Target, triosephosphate isomerase from Desulfobacterales: MEIRRSFIAGNWKMFKTVSEAVETAARLLKLVKDAEAEVMIAPPFTAISAVNDVIKGSQVSLGAQNLFWESKGAYTGEISPEMLYSAGCRYVIIGHSERRQYFGETDEGVNKKIRAAINAGLMPVLCVGETESERESKKHFLYLTNR

Starting design, a 94-residue minibinder: DPADRRRIIVVYEYRRRSPDDPVIFIISLDSAEGASPGYLSLDKNDDLRQHRNGGRRLQLTRKEREEIRRFARIFRQLFGSIEAELIVVPRNVD

Modelled complex:
């Protein structure tokens, strides 16, 4: 039987330098120490490791804002699921509308990212638009569930 | 398979109508086909409002609402009035 706590996540988007992120994470820990919800924060890639050092061992979990679906290779600038897991991430935001809008992310790419994230031990936080039906979300779930 | 929903958290994004709108997306784990949650907003006076956009009303307890207000205030404090995003997935409660 599973009674789950509320999940509350902060997507930092493109904000905070490394030193600002460390300070923000430290303040967040003090502000939420008595919270009963499961808390996740998703700083930019550059701050992930430093923020992990701040929150490690606390109730706050770490997430990434994106990943690439290959484990390694000639993909200059991309970040793999294994890199994120090693840096302390346990969640990854996938399919955010801003990535679809500004960077042309497709459902095919999103599906690959979901599979790669699960295979690396990351929990996907999958974003879908309201204009896309829950039927399409179920298609993505069905593929992942059947593995 | 509904039993495996814990492997993925699904977020139903609501697009803001204006860049100035403070929007908090509320995402529930979909236990039933066709659910389309609304969203919450919090103004400068900490007035928490639930908005529906063709979707179902979220069933929020008083405790859940206060927790959402608390986290919204925390994120506003940490990020100001910037566009950082607060994602909330309410859970079963007592």
């Amino acid at each position: 039987m599973e009674i789950r706590r509320s999940f509350i996540a902060g997507n930092w988007k493109m904000f905070k330098t490394v030193s600002e992120a460390v300070e923000t994470a430290a303040r967040l820990l003090k502000l939420v120490k008595d919270a009963e919800a499961e808390v996740m924060i998703a700083p930019p890639f550059t701050a992930i490791s430093a923020v992990n050092d701040v929150i490690k061992g606390s109730q706050v979990s770490l997430g990434a804002q994106n990943l690439f679906w290959e484990s390694k290779g000639a993909y200059t600038g991309e970040i793999s699921p294994e890199m994120l897991y090693s840096a302390g991430c346990r969640y990854v935001i996938i399919g955010h509308s801003e990535r679809r809008q500004y960077f042309g992310e497709t459902d095919e790419g999103v599906n690959k990212k979901i599979r790669a994230a699960i295979n690396a031990g990351l929990m996907p936080v999958l974003c879908v638009g309201e204009t896309e039906s829950e039927r399409e979300s179920k298609k993505h779930f069905l593929y992942l569930t059947n593995r | 398979d509904p039993a495996d929903r814990r492997r993925i958290i699904v977020v139903y994004e609501y697009r803001r109508r204006s860049p100035d709108d403070p929007v908090i997306f509320i995402i529930s784990l979909d236990s039933a086909e066709g659910a389309s949650p609304g969203y919450l907003s919090l103004d400068k006076n900490d007035d928490l409002r639930q908005h529906r956009n063709g979707g179902r009303r979220l069933q929020l307890t008083r405790k859940e609402r206060e927790e959402i207000r608390r986290f919204a205030r925390i994120f506003r404090q940490l990020f100001g009035s910037i566009e950082a995003e607060l994602i909330v997935v309410p859970r079963n409660v007592d």

The site centred on two target strands, Phe7 to Asn11 and Pro124 to Val128, each paired with a binder strand. Alongside them, a binder helix lay against a largely hydrophobic surface around target Trp12, Leu28 and Leu31. All structures and binding changes here were computed from modelled interfaces, and none was measured.

The first mutant combined R7L, R15H, F79G and E83Y. Binder Phe79 had packed against target Trp12, Phe15, Lys16 and Thr24, Glu83 had made a backbone hydrogen bond to target Lys13, and both arginines had only grazed the surface. The mutant was classified as affinity-reducing in the prediction and set aside. It could not be placed reliably on the target, so its contacts were unknown, though losing a well-packed aromatic ring was a plausible cost.

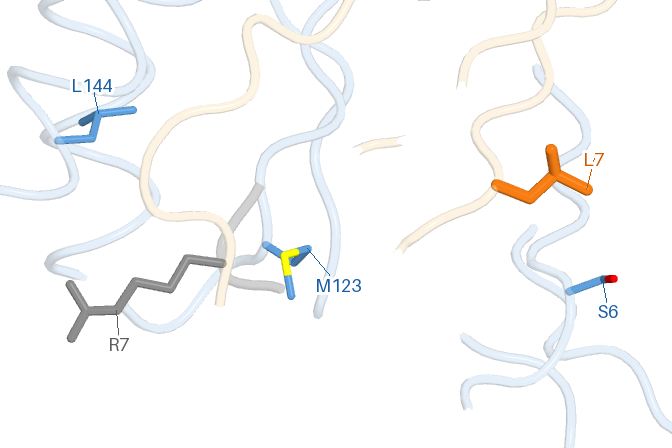
R7L overlaid on the earlier pose near target Ser6, Met123 and Leu144, with the old side chain gray, the new one orange and target residues blue. Dashes in these pictures mark polar contacts in a single prediction; the text follows the consensus of the predictions, so the two can differ.

E33M replaced a binder loop glutamate that had no lasting target contact. Its predicted binding was on par with that of the running best, still the starting design, so it was not kept. The pose shifted, but methionine found no partner either.

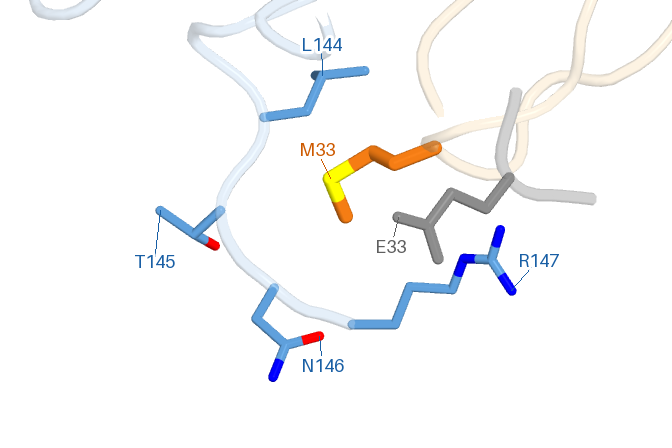
E33M, with the old binder overlaid on the new pose, near target Leu144 to Arg147.

Next came A35V, R70T, F79Y and R91E. Binder Arg70 had hydrogen-bonded to the backbone of target Leu31, Arg91 had lain along target Arg4 to Ser6, Phe79 had occupied its aromatic patch, and Ala35 had no steady contact. This variant performed worse than the running best in the model and was dropped. In a shifted pose, binder Thr70 lost contact, Glu91 kept only target Arg5, and Tyr79 hydrogen-bonded to target Trp12 but left Phe15. The lost contacts probably outweighed the gains.

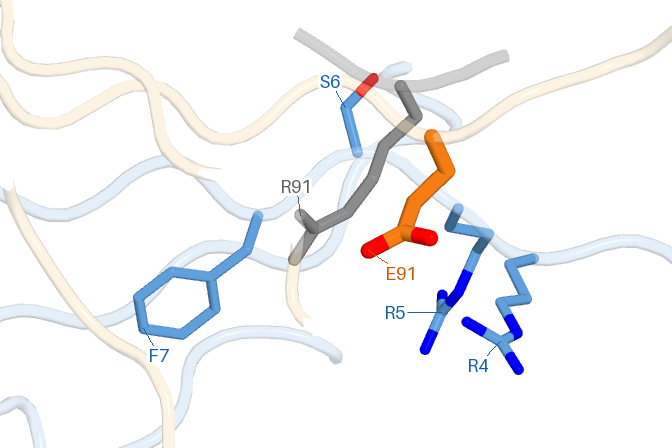
R91E beside target Arg4, Arg5, Ser6 and Phe7.

D1H, Y14N, K63N and L78Y followed. Binder Lys63 had formed a salt bridge with target Glu36, Leu78 had rested on target Thr24, Arg27 and Leu28, and Asp1 and Tyr14 had made glancing contacts. Set against the running best, this mutant was a predicted equivalent and was not adopted. The pose moved, with binder Asn63 hydrogen-bonding to target Glu36, Asn14 packing on target Glu130 and Tyr78 giving up target Leu28. Small gains and losses may have cancelled.

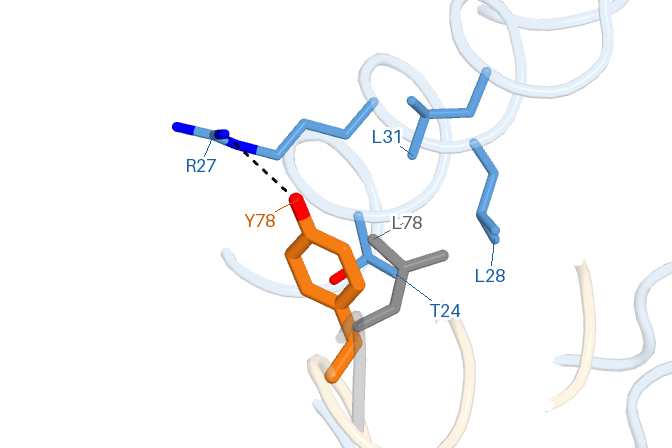
L78Y beside target Thr24, Arg27, Leu28 and Leu31.

P90Y replaced a binder strand proline that had just brushed target Ser6. In the computational screen, it was predicted to strengthen binding, and it became the running best. The tyrosine packed against target Arg4 and Ser6. As the pose adjusted, binder Glu64 formed a salt bridge with target Arg4, and Glu67 switched its hydrogen bond from target Ala37 to Ser6. A longer side chain, or relief from proline's backbone constraints, likely helped this strand settle.

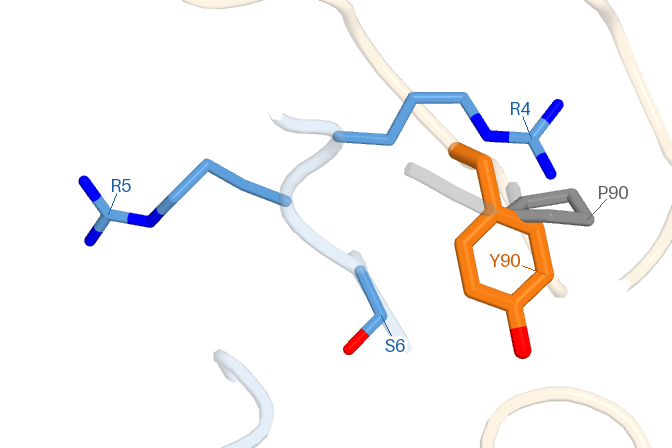
P90Y beside target Arg4, Arg5 and Ser6.

The next mutant carried A32R, E85D and Y90L. Binder Glu85 had hydrogen-bonded to target Asn11 and His96, Tyr90 had covered target Arg4 and Ser6, and Ala32 had no regular partner. The computed classification was affinity-neutral, and the running best stood. Binder Asp85 kept the hydrogen bonds and added a salt bridge to target Lys13. Leucine packed where tyrosine had, suggesting that position 90 did not need a ring.

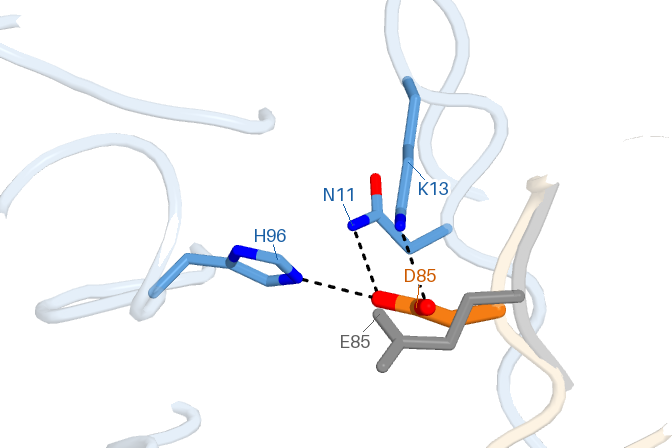
E85D among target Asn11, Lys13 and His96.

E13K, E67D, L78V and L86K were then tried together. Binder Glu13 had nestled against target His96, Ser97 and Cys127, Glu67 had bonded to target Ser6, Leu78 had spanned target Thr24 to Leu31, and Leu86 had skimmed target Ile8 and Ala9. Predicted binding was far weaker than that of the running best, and the mutant was discarded. Binder Lys13 lost the packing, and its positive charge may have been unwelcome near target Arg100. The shorter Asp67 no longer reached target Ser6, while Val78 lost target Arg27, Leu31 and a backbone bond to Lys16. The blame could not be assigned to one substitution.

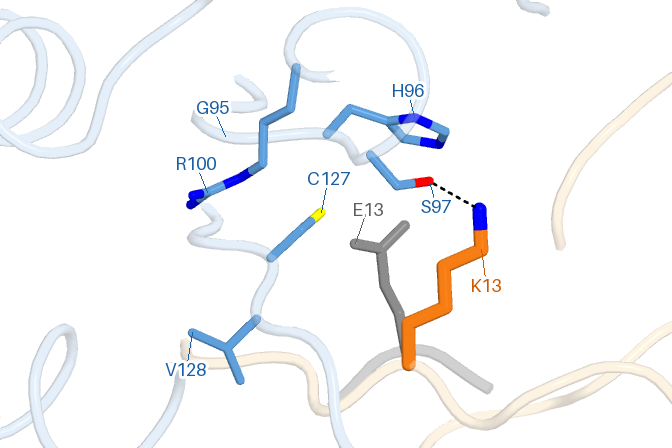
E13K among target Gly95, His96, Ser97, Arg100, Cys127 and Val128.

E85D was also tested alone, shortening the glutamate that bonded to target Asn11 and His96. It performed on par with the running best in the model and was not retained. The salt bridge to target Lys13 reappeared, but evidently offered little net benefit, and either acid seemed to suit this polar spot.

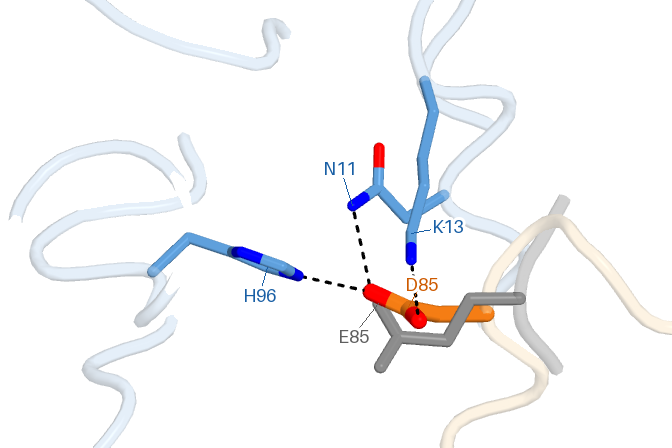
E85D beside target Asn11, Lys13 and His96.

P37S and N92P changed a binder proline with no steady contact and an asparagine at the fringe of target Arg4. Compared with the running best, this variant was a stronger predicted binder and took its place. Neither new residue touched much, but neighbouring binder Val93 gained packing and a backbone hydrogen bond with target Ile3. Proline may have steadied the strand's end, although the two substitutions were never separated.

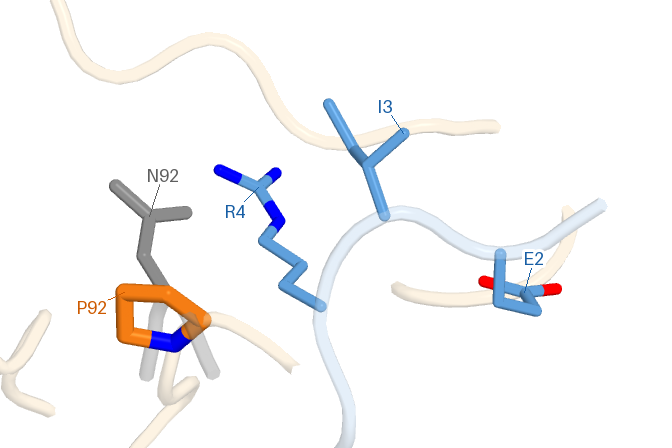
N92P beside target Glu2, Ile3 and Arg4.

R6M, R17L, Q77K and I87K came next. Binder Ile87 had packed on target Ala9, Arg6 and Gln77 had made marginal contacts, and Arg17 had no stable one. The set was predicted to weaken binding and was left behind. Binder Lys87 kept its backbone pairing with target Ala9 but lost the packing. Placing a charge beside that nonpolar residue may have been costly.

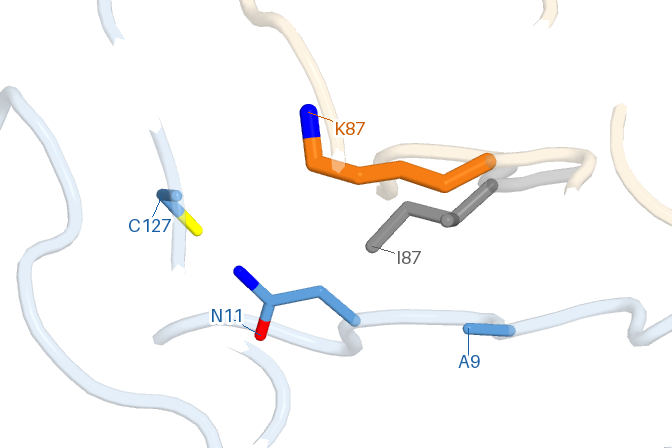
I87K near target Ala9, Asn11 and Cys127.

E33Q returned to the loop glutamate that lacked a target partner. It was classed as affinity-neutral in the prediction and not kept. Like methionine, glutamine made no lasting contact, suggesting that this position lay outside the interface.

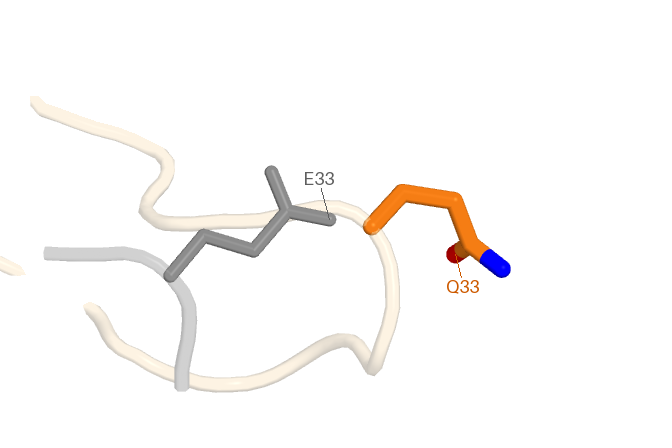
E33Q, with the old binder overlaid on the new pose and no target residue close enough to draw.

Another mutant joined A3I, I82E, E85D and I87S. Binder Ala3 had no steady partner, Ile82 had leaned on target Phe15, Glu85 had bonded to target Asn11 and His96, and Ile87 had sat on target Ala9. Its modelled binding was stronger than that of the running best, and all four substitutions were carried forward. Binder Ile3 packed on target Arg115, while Glu82 and Asp85 formed salt bridges with target Lys16 and Lys13, respectively. Since E85D alone had been neutral, the gain probably involved the others. Binder Ser87 also lost the packing on target Ala9, so that contact appeared dispensable.

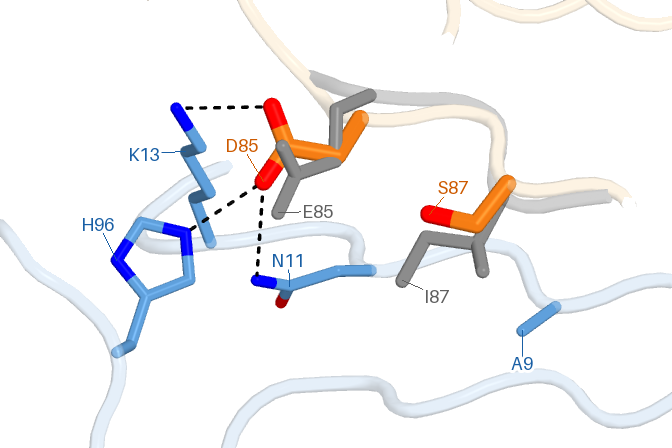
E85D and I87S beside target Ala9, Asn11, Lys13 and His96.

A32E, A35V and E83D altered two alanines with little or no target contact and the glutamate whose backbone bonded to target Lys13. This variant was predicted to outperform the running best and replaced it. Binder Asp83 added a salt bridge to target Lys13, while Glu32 and Val35 made no steady contacts. The bridge may have helped, but the contacts explained the result only partly: Asp83 also sat near the like-charged target Glu98, and the bridge from binder Glu82 disappeared.

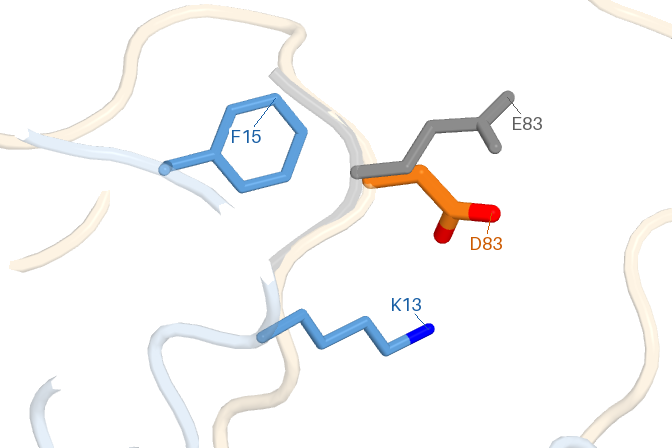
E83D beside target Lys13 and Phe15.

E13H, Y14F, R15Y and V93P followed. Binder Glu13 by now had hydrogen bonds to target His96 and Ser97 and a salt bridge to Arg100. Binder Val93 had packed on target Arg4 and Arg5, while Tyr14 and Arg15 had grazed target Glu130. This mutant was a weaker predicted binder than the running best and was rejected. Binder His13 retained only backbone pairing with target Val128, and Pro93 made just fleeting contacts. Losing the glutamate's polar network was a likely contributor.

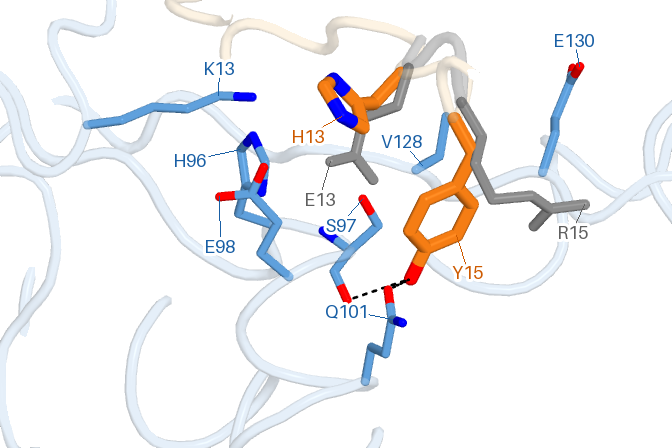
E13H and R15Y near target Lys13, His96, Ser97, Glu98, Gln101, Val128 and Glu130.

R7Q and V88I changed residues that had packed on target Ile118 and Ile8, respectively. They were predicted to leave binding unchanged and were not kept. Binder Gln7 sat more loosely, while Ile88 preserved the hydrophobic contact, as might be expected of so conservative a swap.

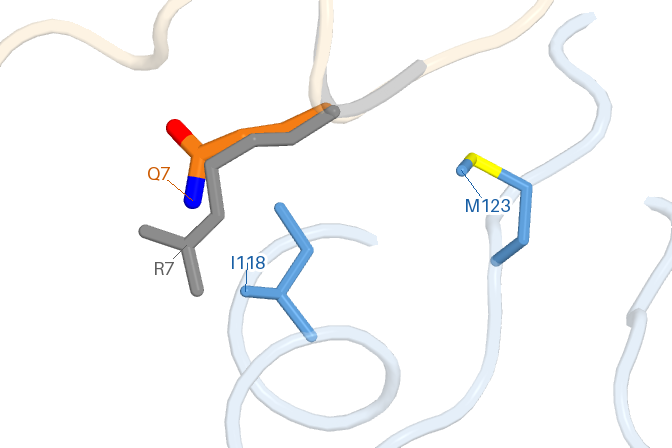
R7Q beside target Ile118 and Met123.

The best design overall carried A3I, A32E, A35V, P37S, I82E, E83D, E85D, I87S, P90Y and N92P. It had a confidently modelled interface and far stronger predicted binding than the start.

Final design: DPIDRRRIIVVYEYRRRSPDDPVIFIISLDSEEGVSSGYLSLDKNDDLRQHRNGGRRLQLTRKEREEIRRFARIFRQLFGSEDADLSVVYRPVD

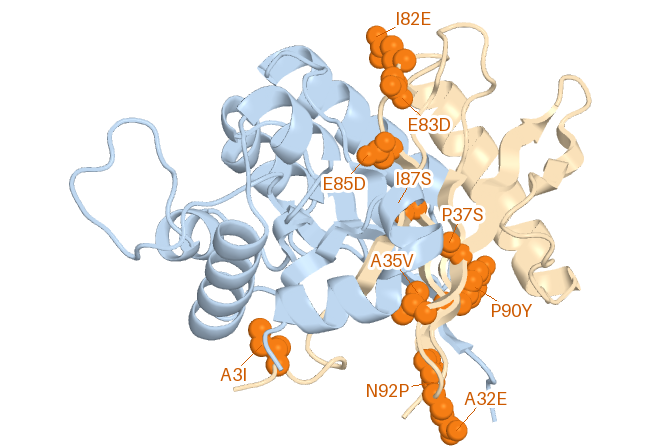
The final complex, with the target pale blue, the binder pale orange and side chains that differ from the start as orange spheres.

For this target, the predictions favored two backbone-paired binder strands, around positions 9 to 13 and 85 to 91, and a hydrophobic helix face built from Phe71, Ile74, Leu78 and Phe79. They favored glutamate at binder position 13 for target His96, Ser97 and Arg100, and acids at 83 and 85 near target Lys13. Beside target Arg4 and Ser6, they favored tyrosine or leucine at binder position 90, supported by Glu64 and Glu67. The substitutions to avoid, with the caveat that each was tested in combination, were lysine or histidine at binder position 13, lysine at 87, proline at 93, and shorter side chains at 67, 70, 78 and 79.